# Recognition of a DUF302 protein by a helical minibinder

A tryptophan at the end of a strand, followed directly by a loop lysine, marked the binding site on the target, a DUF302 domain-containing protein from an Acidobacteriota bacterium. Around it, strands and loops presented a mixture of nonpolar and charged side chains. Every structure and outcome described here was computed, and none came from a measurement.

Target sequence: MPEFTPAHMAILERLVAQGFTPVAFPMYASASAIGVRRGSLAALLVPAGEAALKILGEPCYVIGSNLAVRTRREGRLIFVWKEESVEATPELLEELARFSADLAKLLEP

Starting binder, 91 residues: MKRKLSNEEVLEIIRKYQIDEDDPDEVIISKIRPILRELLKYGANTPEDALYSLFDTLQSSEEHHKLKEVSGKYYDEVEKIAEEVFKELNQ

The starting binder met the site with helices 3 and 4. From helix 3, Y52 and F55 lay against target M27, Y28, A31 and V69, while Q59 reached the backbone of target E58. Helix 4 ran from H65, beside target T71 and R72, to Y75 and D76, near target W81 and K82. Each design made one substitution in the current lead, initially this starting sequence.

## 1. K73E

Should K73E be made, the prediction ran, recognition of the target would deteriorate sharply. K73, in binder helix 4, had only grazed target V80 and K82, yet the glutamate variant could not be placed reliably on the target. So slight a contact did not explain the loss, although a new negative charge near binder E69 and D76 may have been unfavorable.

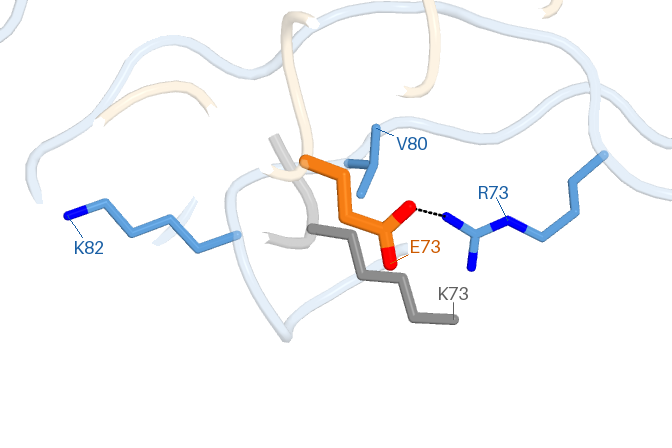
K73E near target R73, V80 and K82, with the old side chain in gray, the new one in orange and target residues in blue. Each close-up shows one of several predicted models, with close polar atoms joined by dashes; a bond that most other predictions lack is treated as absent in the text.

## 2. Y75F

With Y75F in place, the binder matched the current lead in predicted binding. Either ring, projecting from helix 4, rested against target M27, W81 and K82, which suggested that the hydroxyl added little. Like later ties, this one was not carried forward.

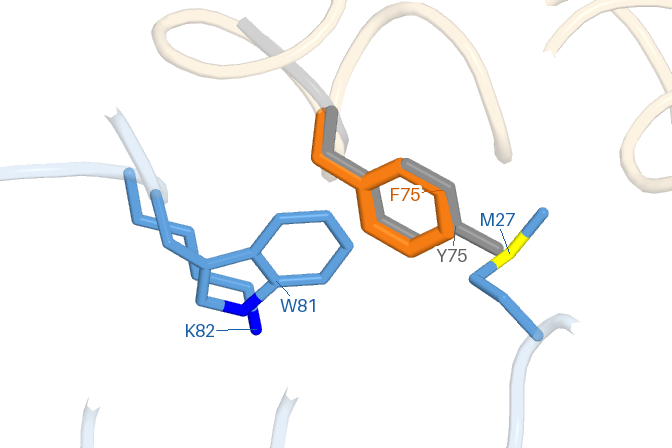
Y75F with target M27, W81 and K82.

## 3. K68E

The K68E variant was predicted to engage the target far less strongly than the current lead did. The helix 4 lysine had lain along target V69 and T71, whereas glutamate yielded no dependable bound arrangement. A shorter, acidic side chain may have been a poor replacement for the hydrocarbon stem of lysine.

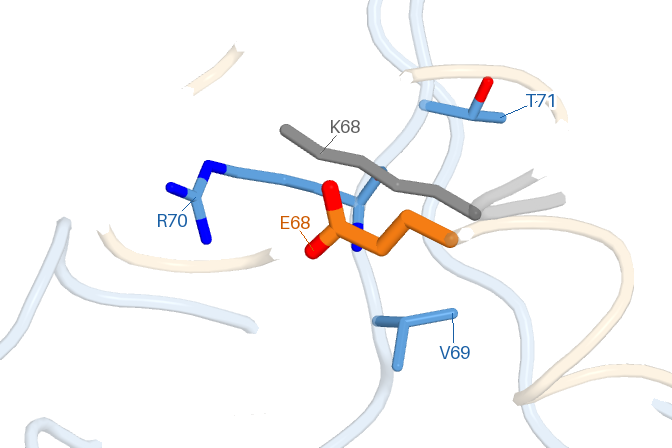
K68E with target V69, R70 and T71.

## 4. K73M

With K73M, computed binding came out about equal to that of the current lead. Methionine brushed target V80 and K82 as lysine had. Binder position 73 therefore seemed not to need a positive charge, pointing to glutamate itself as the trouble in design 1.

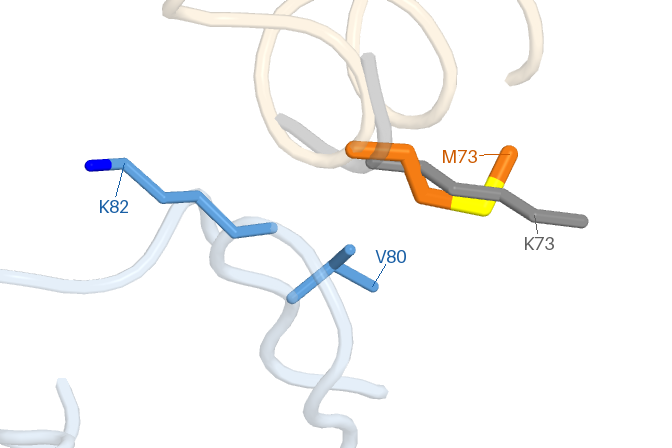
K73M beside target V80 and K82.

## 5. H65E

Predicted binding strength for the H65E variant was far lower than for the current lead. Both helix 4 residues made a backbone hydrogen bond to target T71. Glutamate gave up the histidine's packing against target R72, but added hydrogen bonds to T71 and the R72 backbone.

Nearby, binder K68 gained a hydrogen bond to the backbone of target R70, binder E69 shifted its packing from target I78 to T71, and binder K66 approached the like charge of target R73. Lost packing and repulsion may have outweighed the new bonds.

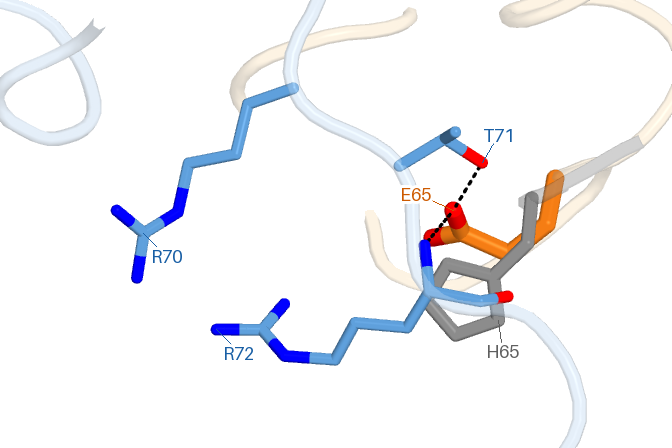
H65E with target R70, T71 and R72.

## 6. D76Y

Due to D76Y, the modelled interaction was severely undermined. The aspartate in binder helix 4 had lain against target K82 and formed a salt bridge with it, while the tyrosine variant found no convincing position on the target. A bulky, neutral ring could not supply that charge pairing, a likely cause of the loss.

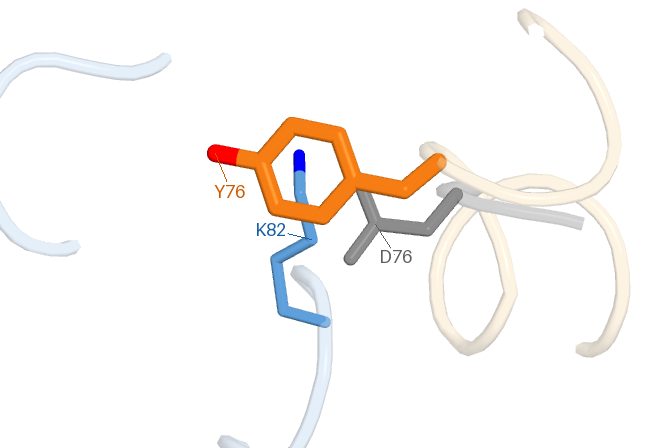
D76Y beside target K82.

## 7. Q59L

Were Q59L made, recognition of the target was expected to improve. The glutamine in binder helix 3 had hydrogen-bonded to the backbone of target E58; leucine instead settled against target L56. Burying nonpolar surface plausibly returned more than a hydrogen bond for which water could compete. This design became the current lead.

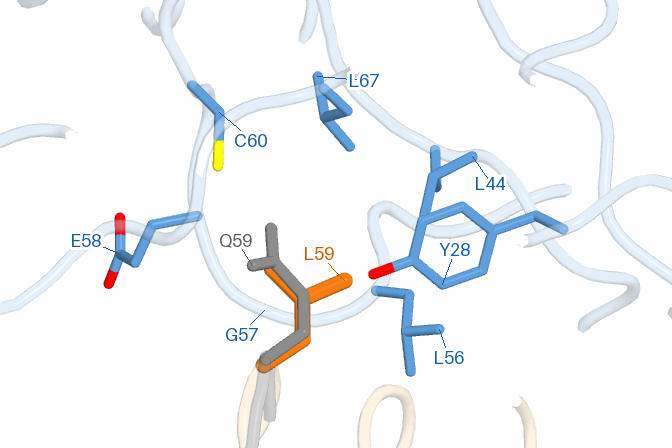
Q59L among target Y28, L44, L56, E58 and their neighbors.

## 8. P34G

With P34G in place, the binder was predicted to match the current lead. Neither proline nor glycine at this helix 2 position kept up any contact with the target. A hydrogen bond from binder D49 to target S30 disappeared without evident cost.

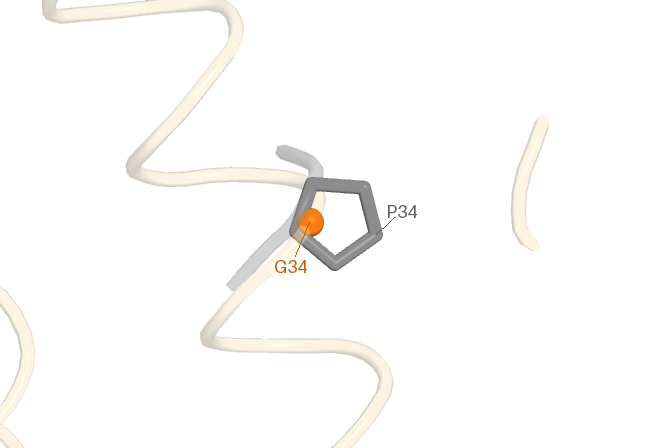
P34G, with no target residue close enough to be drawn.

## 9. S71A

The S71A variant engaged the target about as strongly as the current lead did, according to the prediction. Although it belonged to binder helix 4, position 71 made no lasting target contact with or without its hydroxyl.

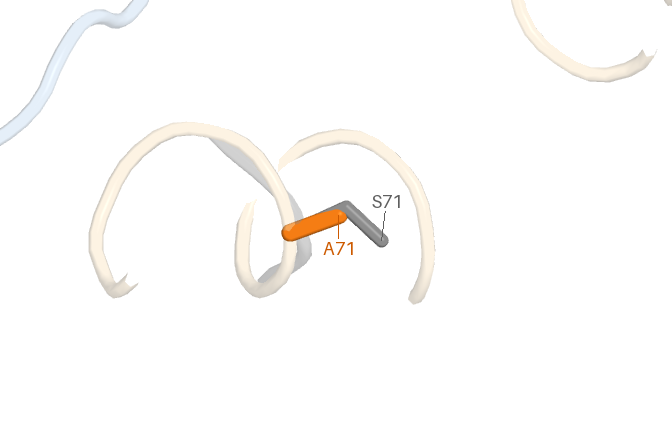
S71A, with no target residue near enough to show.

## 10. E62D

With E62D, predicted binding came out level with that of the current lead. The substitution shortened a binder loop side chain while keeping its charge, and in this comparison neither acid touched the target consistently.

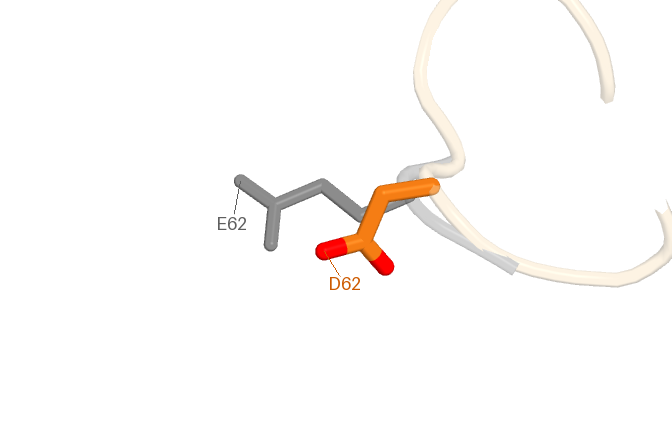
E62D, with no target residue within drawing range.

## 11. K73L

Modelled binding strength for the K73L variant was lower than for the current lead. Where lysine had skimmed target V80 and K82, leucine pressed against target V80 and E83 and formed a main-chain hydrogen bond with the latter. Elsewhere, binder D56 lost its packing against target L56. These contacts did not readily explain the decline, particularly as the similarly nonpolar methionine had been tolerated.

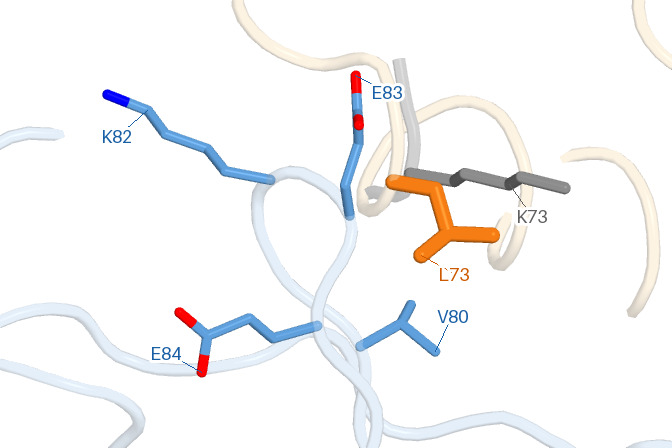
K73L with target V80, K82, E83 and E84.

## 12. Y75E

Due to Y75E, the predicted interaction was greatly weakened. The binder's ring had covered target M27, W81 and K82, and with glutamate no trustworthy complex emerged. Together with the tolerated phenylalanine, this implied that the patch favored a broad nonpolar face over a charge, despite the target lysine at hand.

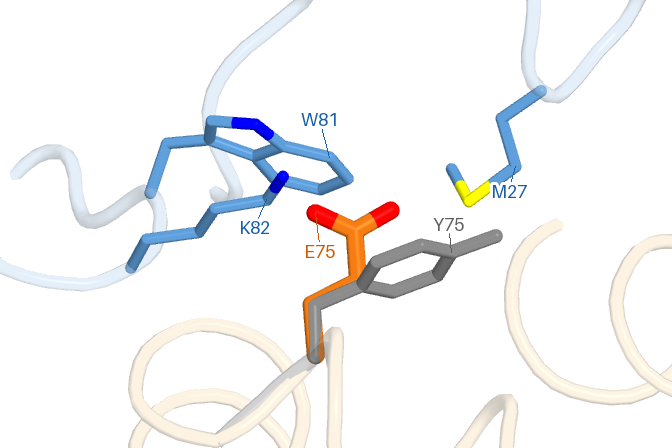
Y75E laid onto the earlier design's pose, with target M27, W81 and K82.

## 13. Y52M

Were Y52M made, recognition was predicted to continue essentially unaltered. The helix 3 tyrosine had leaned on target Y28 and A31; methionine lay against target S30 instead, and binder D49 lost its hydrogen bond to that serine. This target loop appeared to accept more than one kind of packing.

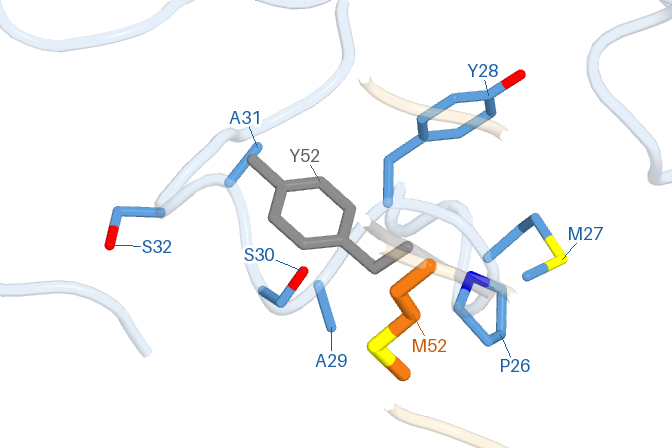
Y52M alongside target residues P26 through S32.

## 14. D56S

With D56S in place, the binder outperformed the current lead in predicted binding. The helix 3 aspartate had sat against target L56, whereas serine made only glancing contact with target Y28 and L56. Binder L59 now reached target Y28, and binder Y52 exchanged target A31 for S30 and A33, while the bond from binder D49 to target S30 was lost.

Removing a charge from beside a nonpolar side chain may have eased the cost of shedding water and let the neighbors fit better. This design, carrying Q59L and D56S, became the current lead.

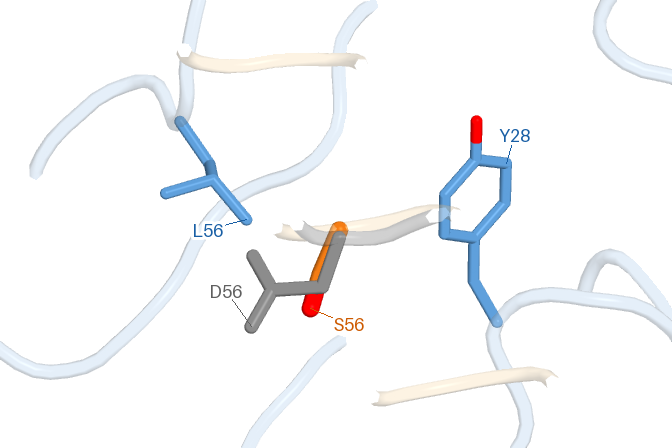
D56S with target Y28 and L56.

## 15. K73P

The K73P variant was computed to engage the target much less strongly than the current lead did. Proline rested on target K82, replacing the lysine's light contact with V80 and K82. Farther away, binder H65 lost its hydrogen bond to target T71 and moved its packing from target R72 to T71, and binder F55 parted from target V69. Proline, which lacks a backbone amide hydrogen, probably distorted helix 4.

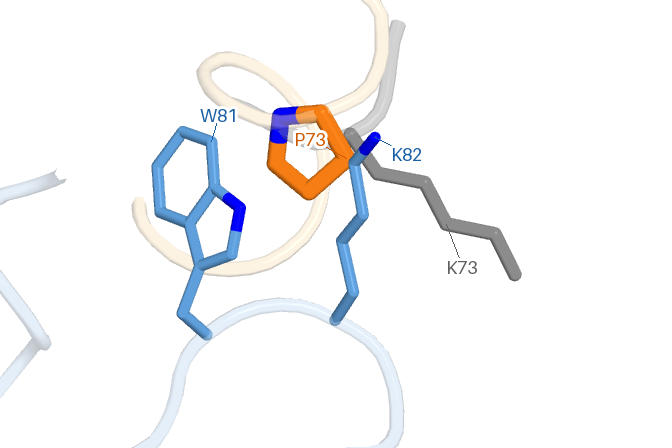
K73P near target W81 and K82, with the old binder laid onto the new pose.

## 16. L51E

With L51E, modelled binding came out about the same as for the current lead. Both side chains at this helix 3 position scarcely reached target M27, so the added charge presumably stayed outside the buried interface.

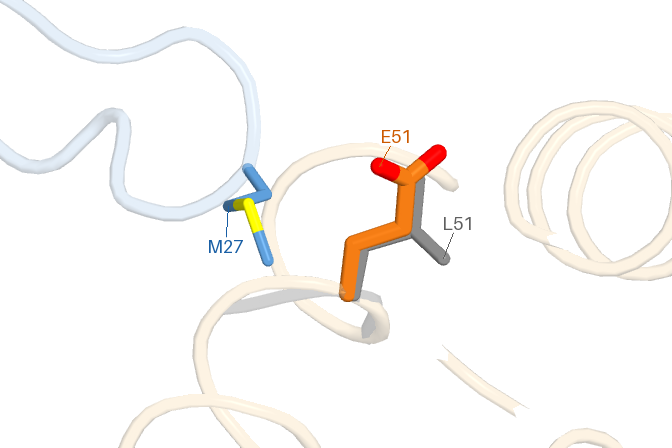
L51E beside target M27.

## 17. S60V

Predicted binding strength for the S60V variant seemed level with that of the current lead. Serine in helix 3 had just brushed target L56 and G57, and valine made fuller contact with L56. That extra packing brought no evident benefit.

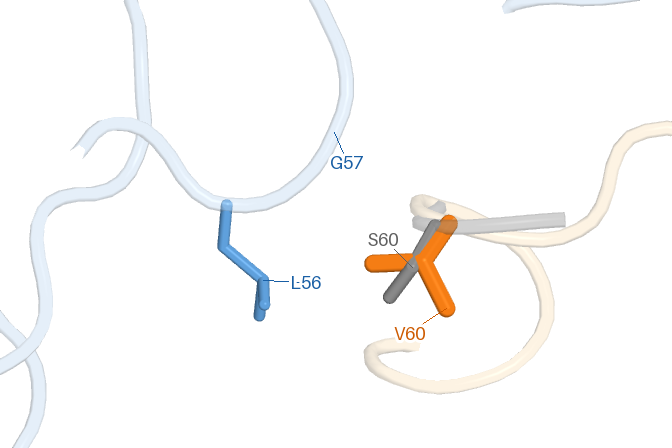
S60V with target L56 and G57.

## 18. F55Y

F55Y left the computed interaction undisturbed. Like phenylalanine, tyrosine in binder helix 3 nestled against target M27, Y28 and V69, apparently with room for its hydroxyl. Binder S60 also gained contact with target L56.

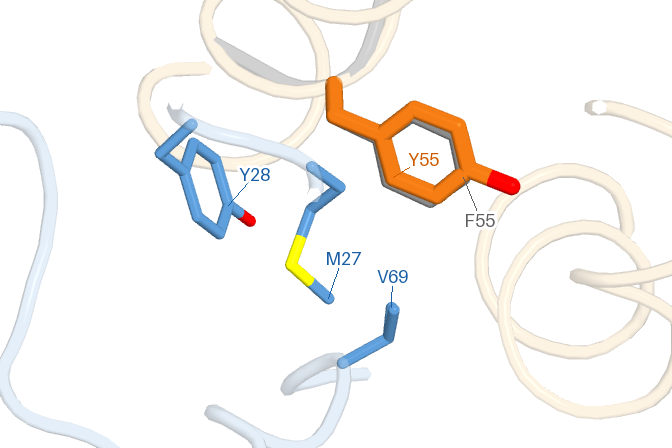
F55Y with target M27, Y28 and V69.

## 19. H65I

Were H65I made, recognition was predicted to deteriorate steeply. Isoleucine retained the histidine's backbone hydrogen bond to target T71 and its contact with target R72. In helix 3, however, binder L59 left target Y28, binder Y52 traded target S30 and A33 for A31, and binder D49 regained its bond to target S30.

The local contacts did not account for the loss. Since glutamate had also fared badly here, the flat histidine ring may have helped to seat the binder as a whole.

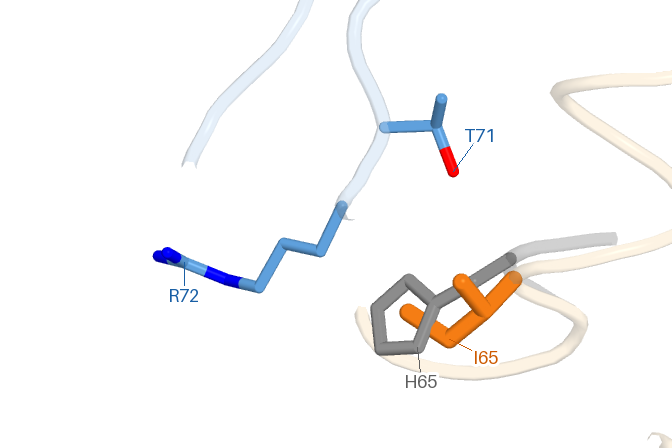
H65I beside target T71 and R72.

## The resulting binder and the preferences of the site

The best design overall was design 14, which combined Q59L with D56S and was predicted to bind far better than the starting binder.

Final sequence: MKRKLSNEEVLEIIRKYQIDEDDPDEVIISKIRPILRELLKYGANTPEDALYSLFSTLLSSEEHHKLKEVSGKYYDEVEKIAEEVFKELNQ

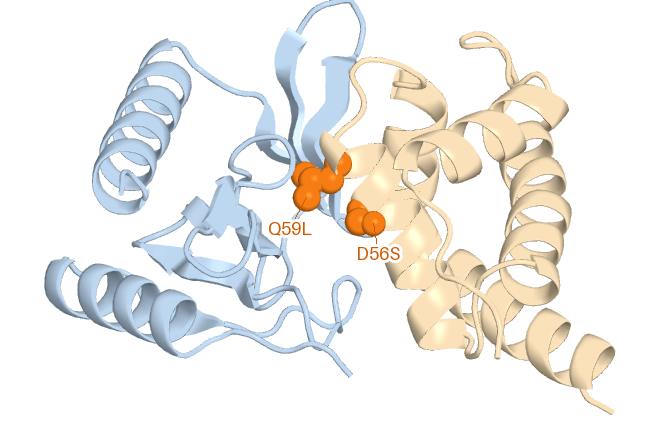
The whole final complex, with the target in pale blue, the binder in pale orange and the side chains changed by D56S and Q59L as orange spheres.

Along binder helix 3, the predictions favored a largely nonpolar face. Leucine at 59 lay against target Y28, L44 and L56 in the final complex, and a small, neutral serine suited position 56 better than aspartate. Either phenylalanine or tyrosine served at binder position 55, and either tyrosine or methionine at 52.

Along binder helix 4, they favored keeping histidine at 65 against target T71 and R72, lysine at 68 against target T71, an aromatic ring at 75 over target M27 and W81, and aspartate at 76 paired with target K82. The salt bridge from binder E69 to target R73 and the backbone hydrogen bond from binder G72 to target K82 also remained, though neither position was varied.

The predictions argued against glutamate at binder positions 65, 68, 73 and 75, isoleucine at 65, tyrosine at 76, and leucine or proline at 73. They favored preserving helix 4 while matching helix 3 to the nonpolar surface around target Y28 and L56.